The surface covered on the protein translation factor SUI1 homolog spans several strands, the loops beside them and one flank of a helix. Lysines cluster on the helix and around one loop, while glycines elsewhere leave the main chain accessible.

Target sequence: MDLQDQLKNLFPDHEPETPEPTAAEKSDIWLQDDPIICKYEKRKGKPITILEGYNGAESDFKKLAKELKTKLSVGGSFKNGQIIIQGDYRDRIMTLLKEKGFSVKRVGG

The binder was an antibody Fv, starting from: VH: EVQLVESGGGLIQPGGSLRLSCAASGFDISDYDMSWVRQAPGKGLEWVSVIDTEGDTYYADSVKGRFTISRDNSKNTLYLQMSSLRAEDTAVYYCARGDFRDLEYWGQGTMVTVSS VL: DIQMTQSPFTLSASVGDRVTITCRASQSIMGSLNWYQQKPGKAPKLLIYAATNLQSGVPSRFSGSESGTDFTLTISSLQPEDFATYYCQQGLMFPGTFGQGTKVEIK

Co-folded model of the target and the binder:
Amino acid sequence: MDLQDQLKNLFPDHEPETPEPTAAEKSDIWLQDDPIICKYEKRKGKPITILEGYNGAESDFKKLAKELKTKLSVGGSFKNGQIIIQGDYRDRIMTLLKEKGFSVKRVGG
Amino acid sequence: EVQLVESGGGLIQPGGSLRLSCAASGFDISDYDMSWVRQAPGKGLEWVSVIDTEGDTYYADSVKGRFTISRDNSKNTLYLQMSSLRAEDTAVYYCARGDFRDLEYWGQGTMVTVSS
Amino acid sequence: DIQMTQSPFTLSASVGDRVTITCRASQSIMGSLNWYQQKPGKAPKLLIYAATNLQSGVPSRFSGSESGTDFTLTISSLQPEDFATYYCQQGLMFPGTFGQGTKVEIK
């Protein structure tokens, strides 16, 4: 089982009783059309994952940061419109964001 | 010039409460993750709690529900509120600062003794 | 929680000896391994961060290495001031767990 399969197992889909034809799933965060940028850096020799490019409410992106830190059990911060996650978690995070309905773009580093 | 100075330790009976303080200078406490690490006499280091730059808090299982980490940015001071103290909480308590939890700067520690 | 297993718990060595201390993580920590030195009655001091990087002011006789989940602290030529206890710590995941410590005794 690879990392991406593990992330899917951590966020199981609910089985709705009878799905109504609706325009969108309920979401805690506004789903923009433009991709969330997911990039990698090393700082002081340590890998980090950076998320940026969210154009919705800053408070919603901060909530996403907290969710990611909690689900991955890692450290991180929110600065200058960016979510910073300790570790190279690009694949796991991109899977989660796509499951939430975001477009995502991987930027190598 | 970075300094961390703990205070508030002492002798307390089991079940008691105590608040530790860590006065920071040379940096703004709100810009860094801040941790409490303890060391029982003759024993190793144990990470107790952290407050991150967003104000989110995390605790070792051994202290969850009994200890509360907090900070007062206007006083540049980190706190550890300890309640329901037990003998196994007896330790030197250090506050520490580190980028992404590499604990680069440490205070001198303050001794907490929990004994009848 | 990630377990950090240090070995040995104690060692005795002579000045000038090459000393090796190992630390094993119970799972991948992506190189987020710190080494600390602690002398009696003092706070710990960061020696090495991110497995291999020497903290400013730390003598070059100290070095760190990594292979998978195995990490090593090496003192190439032990000095009298290196008498201390050494701890590894993983800094990736909460809680940031420490190894049990290795006491280095100078003969």

Numbering is sequential along each chain; binder residues carry VH or VL, and all others belong to the target. The structures were computed rather than measured, and every verdict on binding is a prediction from a modelled interface.

Initially, VH CDR-H2 lay against K66, K69 and F78, and CDR-H3 reached K46. VL covered K44 to K46, S73 to G75 and Q86 to Y89. Each design was made from the best so far, the incumbent, and compared with it.

## Design 1: VL S32I, N53R, M93E, F94L

VL S32I and VL N53R replaced residues that grazed Q86 and the K44–G45 pair, respectively. VL M93E and VL F94L replaced two that lay against S73, with VL F94 also covering V74 and G75 and making a main-chain hydrogen bond to S73.

The design ranked far worse and could not be placed reliably. Disturbed CDR-L3 packing is plausible, but no single substitution can be blamed.

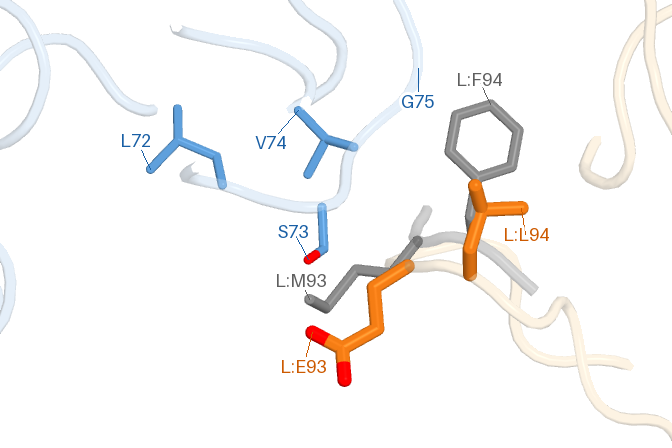
VL F94L and VL M93E overlaid on the earlier pose near L72, S73, V74 and G75, with old side chains gray, new ones orange and target residues blue. These views use one predicted model apiece and draw its polar contacts as dashes; the discussion ignores those that don't recur across predictions.

## Design 2: VH D99W

VH D99W put a tryptophan into CDR-H3, where the aspartate had no consistent contact with the target. The result was a poorer predicted binder with an uncertain pose. Lost contacts cannot explain this, though the bulk may have disturbed the loop, or the negative charge may have suited the nearby basic residues.

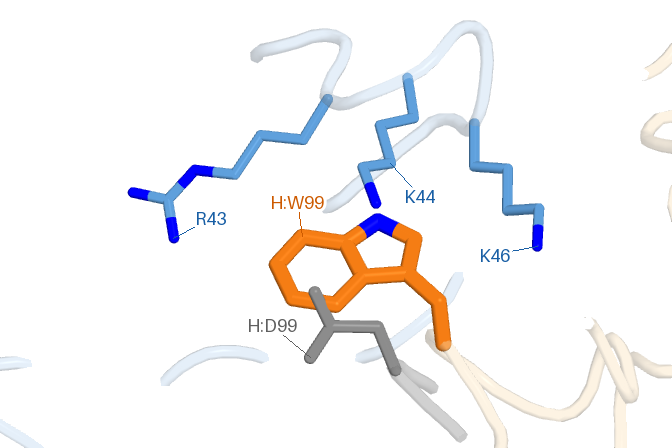
VH D99W with R43, K44 and K46.

## Design 3: VL Y49F

VL Y49F removed the hydroxyl from a framework tyrosine resting against K44. It ranked worse, and no dependable complex emerged. Since the ring was retained, the polar tip seems useful beside this lysine, although no hydrogen bond had been identified for it.

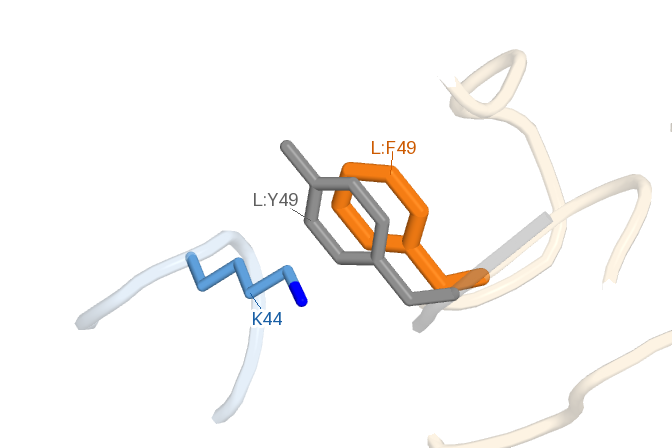
VL Y49F beside K44.

## Design 4: VH D56A, D99F, R101K and VL F94Y

VH D56A replaced an aspartate salt-bridged to K66 and K69, and VH D99F one with no steady partner. VH R101K changed a residue that skimmed G75 and Q86, and VL F94Y added a hydroxyl to the ring over S73 to G75.

This was a far poorer predicted binder, with no trustworthy pose. Removing two acids facing a lysine-rich surface is a likely cause, but the four effects cannot be separated.

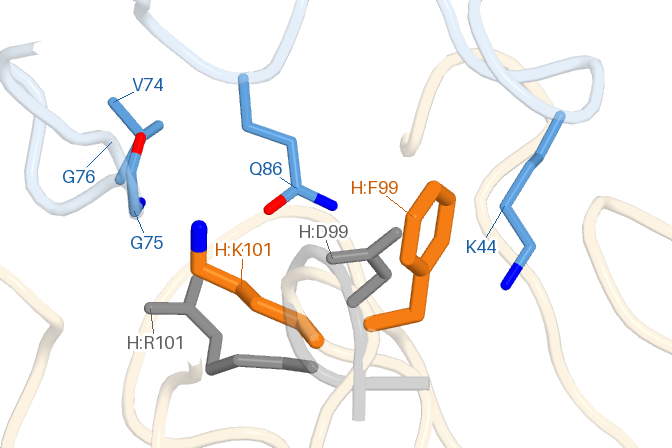
VH D99F and VH R101K superposed on the earlier pose, with K44, V74, G75, G76 and Q86.

## Design 5: VL Y49R

VL Y49R exchanged the tyrosine against K44 for arginine. The design ranked far below the incumbent, and its placement was unresolved. Like phenylalanine, arginine lacks the phenolic hydroxyl, but it also gives up the ring and brings positive charge toward K44 and K46, which may explain the larger penalty.

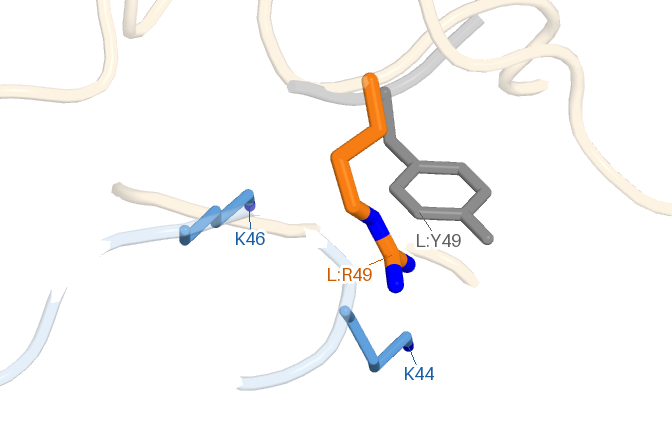
VL Y49R laid onto the earlier pose beside K44 and K46.

## Design 6: VH E54Y

VH E54Y placed an aromatic ring where a CDR-H2 glutamate leaned on F78. It ranked worse. The model gave no reliable pose, so there was no evidence of ring stacking. With K62 and K69 nearby, I suspect this spot suits an acid better than a bulky neutral group.

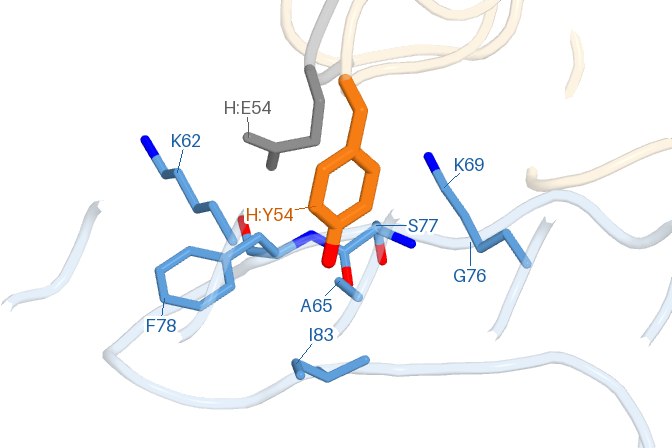
VH E54Y among K62, K69, S77, F78 and neighbouring residues.

## Design 7: VH D56S, Y58K and VL A50V, G91R

VH D56S replaced a salt-bridge partner of K66 and K69, and VH Y58K a ring that only brushed K69. VL A50V enlarged a residue sitting against G45 and K46, while VL G91R added a long side chain where glycine had scarcely reached Q86.

Together they made a poorer predicted binder that could not be docked with confidence. Added positive charge or crowding could be responsible. The starting design remained the incumbent.

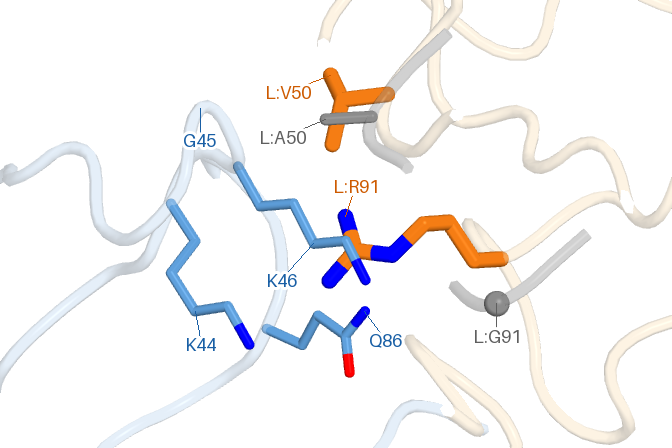
VL A50V and VL G91R on the earlier pose, with K44, G45, K46 and Q86.

## Design 8: VH E54D

VH E54D shortened the acid lying on F78 by one methylene. The design ranked far better and became the incumbent.

VH D54 formed a salt bridge with K69, lay against S77 and F78, and hydrogen-bonded to the F78 backbone. Elsewhere, VH D99 gained a salt bridge to K44, VH F100 met G76, and VL M30 reached P47. The shorter side chain probably positioned its carboxylate to serve both lysine and backbone, which glutamate had not done and tyrosine has no carboxylate to do. The distant gains suggest that the whole Fv settled slightly differently.

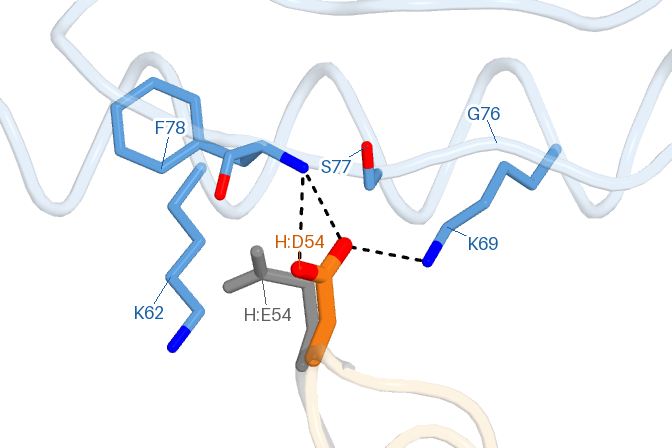
VH E54D with K62, K69, G76, S77 and F78.

## Design 9: VL S32Y

VL S32Y enlarged a CDR-L1 serine that, in the new incumbent, made only glancing contact with K46. This gave a better predicted binder, and the substitution was carried forward with VH D54.

The tyrosine nestled against K46, P47, Q86 and G87 and hydrogen-bonded to the backbones of P47 and G87. It apparently filled a gap that serine could not span, linking two segments of the target.

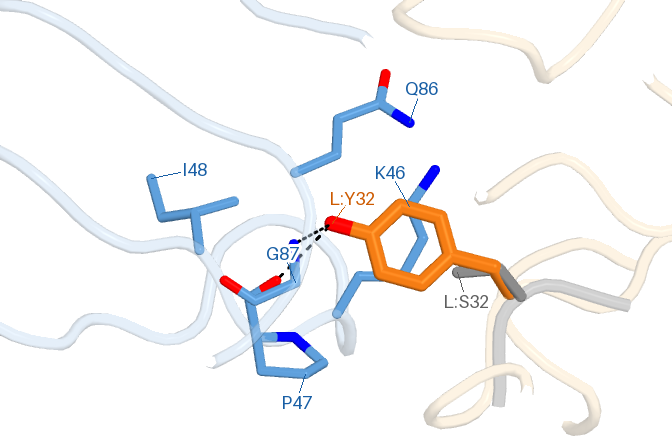
VL S32Y with K46, P47, I48, Q86 and G87.

## Design 10: VL Y32A

VL Y32A put a methyl group in place of the ring bridging K46 and P47 to Q86 and G87. The design ranked far worse. Alanine kept only a marginal contact with Q86 and neither hydrogen bond, supporting the idea that this position needs reach and a polar tip. VL Y32 stayed.

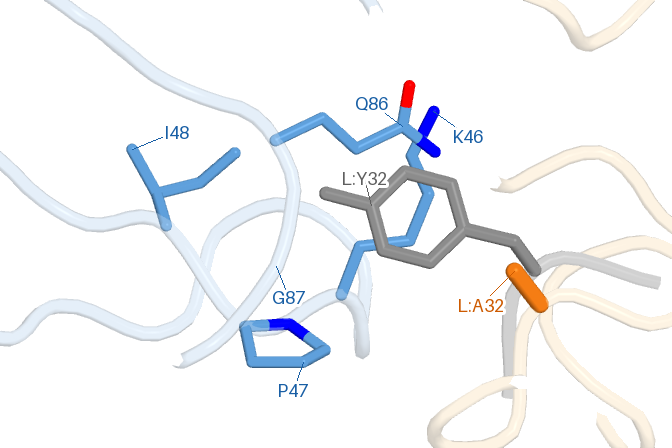
VL Y32A facing K46, P47, I48, Q86 and G87.

## Design 11: VL L92R

VL L92R introduced a charge where a CDR-L3 leucine rested on V74 and Q86. A far poorer predicted binder resulted, without a credible pose. Arginine may be too long and too polar for a site partly formed by valine, and the target already carries ample positive charge.

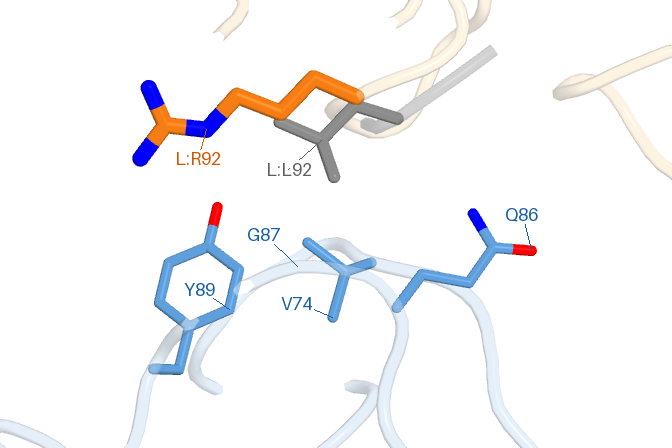
VL L92R overlaid on the earlier pose near V74, Q86, G87 and Y89.

## Design 12: VL L92T

VL L92T replaced the same leucine on V74 and Q86 with a smaller, branched, polar residue. It too ranked far worse.

Threonine merely grazed S73, V74 and Y89. VH R101 gained a hydrogen bond to Q86, but VH D54 lost its packing against F78. Taken with the arginine result, this suggests that leucine's size and hydrophobicity helped seat the Fv.

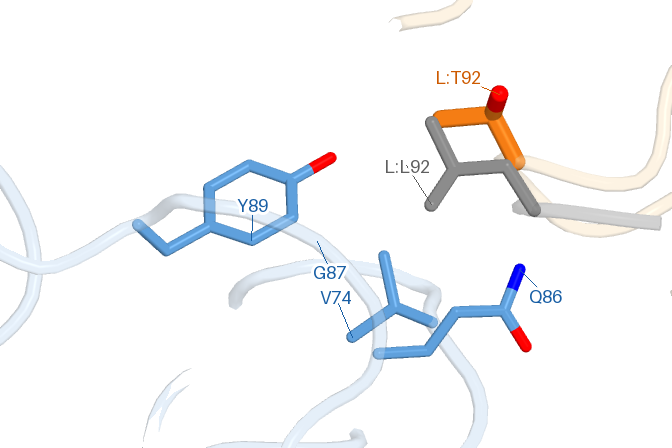
VL L92T with V74, Q86, G87 and Y89.

## Design 13: VL F94R

VL F94R replaced the phenylalanine that covered S73 to G75 and paired its main chain with that of S73. The design ranked about level with the incumbent and was not adopted.

Arginine kept the main-chain bond and the packing at S73, and added hydrogen bonds to the backbones of K69 and V74. Packing against V74 and G75 disappeared, as did that of VL M93 against S73. The polar gains seem to have roughly offset these losses.

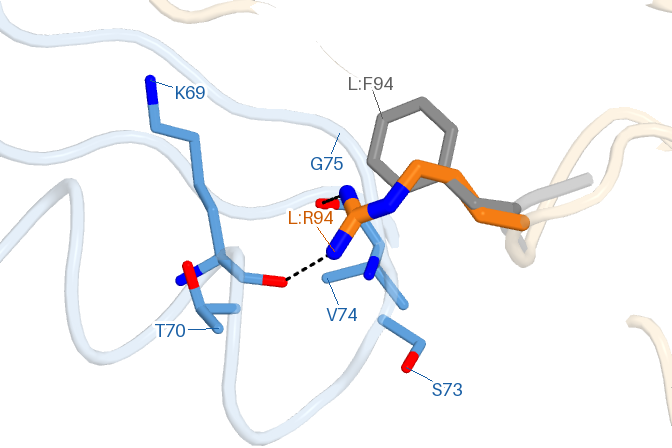
VL F94R with K69, T70, S73, V74 and G75.

## Design 14: VH Y58W, F100L and VL M30Q, N53K

VH Y58W enlarged the ring brushing K69, and VH F100L replaced one lying on Q86. VL M30Q changed a residue spread over P47, G87, D88 and Y89, and VL N53K one just within reach of K44 and G45. The combination ranked better, and all four entered the incumbent.

VH W58 now pressed against K69. VH L100 contacted R43, K44, K46, I48 and Q86, with a hydrogen bond from its backbone to K46. VL Q30 lay on G87 and bonded to the D88 backbone, while VL K53 lay along K44 and G45. The VH D99 backbone gained a bond to K44, VL L92 traded V74 and Q86 for Y89, and VL M93 left S73. A closer CDR-H3 fit is an attractive explanation, but no substitution was tested alone.

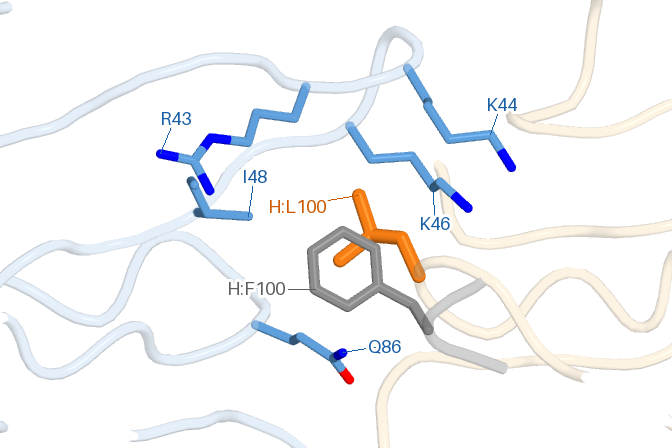
VH F100L with R43, K44, K46, I48 and Q86.

## Design 15: VH D52N

VH D52N turned an aspartate salt-bridged to K69 into its neutral amide. The design was a poorer predicted binder. Asparagine hydrogen-bonded to the G76 backbone instead, and VH L100 lost its packing against I48 and Q86. Because the two side chains are so similar in shape, the charge was probably what mattered.

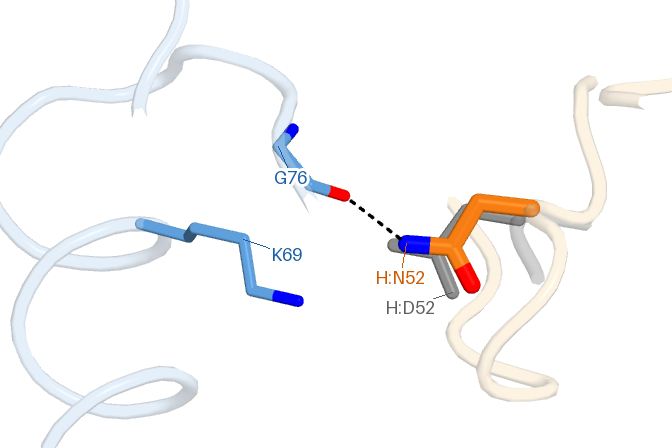
VH D52N with K69 and G76.

## Design 16: VH R101L

VH R101L swapped a CDR-H3 arginine lying against Q86 for leucine. The ranking was essentially unchanged, so the incumbent stood.

Leucine found no steady partner. VH L100 gained G75, and the backbones of VL G91 and VL L92 bonded to Q86. Against that, VH D99 lost its packing and backbone bond to K44, and VH L100 lost R43. These rearrangements appear to have cancelled out.

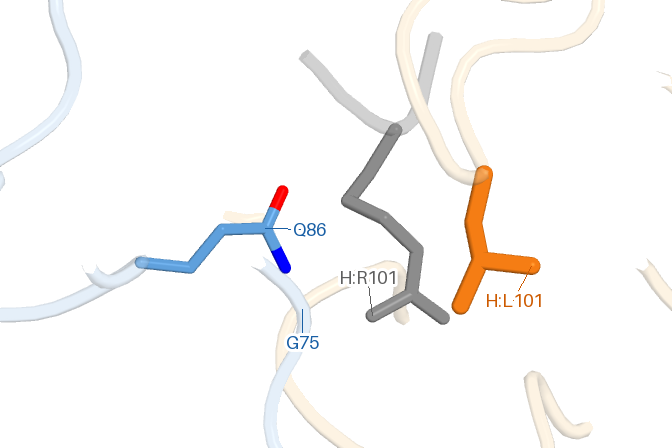
VH R101L with G75 and Q86.

## What the target wants

Design 14 was the best overall, ranking far better than the start and having a confidently modelled interface. It carried VH E54D, Y58W and F100L, and VL M30Q, S32Y and N53K.

Final sequence: VH: EVQLVESGGGLIQPGGSLRLSCAASGFDISDYDMSWVRQAPGKGLEWVSVIDTDGDTWYADSVKGRFTISRDNSKNTLYLQMSSLRAEDTAVYYCARGDLRDLEYWGQGTMVTVSS VL: DIQMTQSPFTLSASVGDRVTITCRASQSIQGYLNWYQQKPGKAPKLLIYAATKLQSGVPSRFSGSESGTDFTLTISSLQPEDFATYYCQQGLMFPGTFGQGTKVEIK

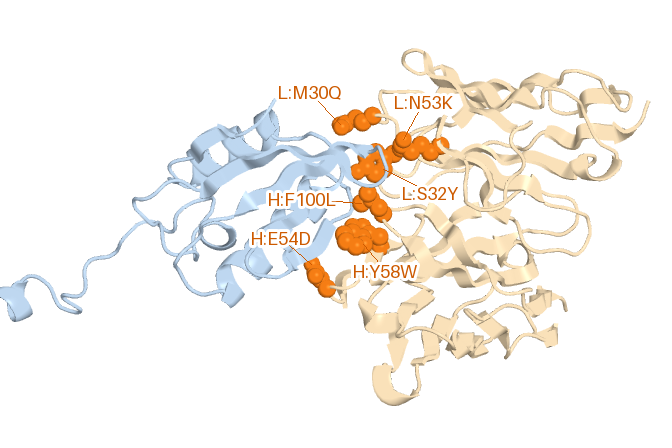
The final complex, with the target pale blue, the binder pale orange and side chains that differ from the start as orange spheres.

The predictions favor acids facing both lysine clusters. VH D52, D54 and D56 converged on the target's K69, with VH D56 also reaching K66. VH D99, D102 and E104 paired with the target's K44, with VH D102 also reaching K46. Single substitutions most clearly support a negative charge at VH 52 and the short aspartate at VH 54.

On VL, they favor tyrosine at 32 to reach the target backbone, leucine at 92 for hydrophobic packing, and tyrosine at 49 beside K44. VH W58, VH L100, VL Q30 and VL K53 are supported only as a set. There was some freedom at VH 101, which accepted leucine, and at VL 94, which accepted arginine with the main-chain bond to S73 intact.

For predicted binding, the changes to avoid are neutralizing the interface acids, placing bulky aromatics at VH 54 or VH 99, shrinking VL 32 or VL 92, and putting arginine at VL 49 or VL 92.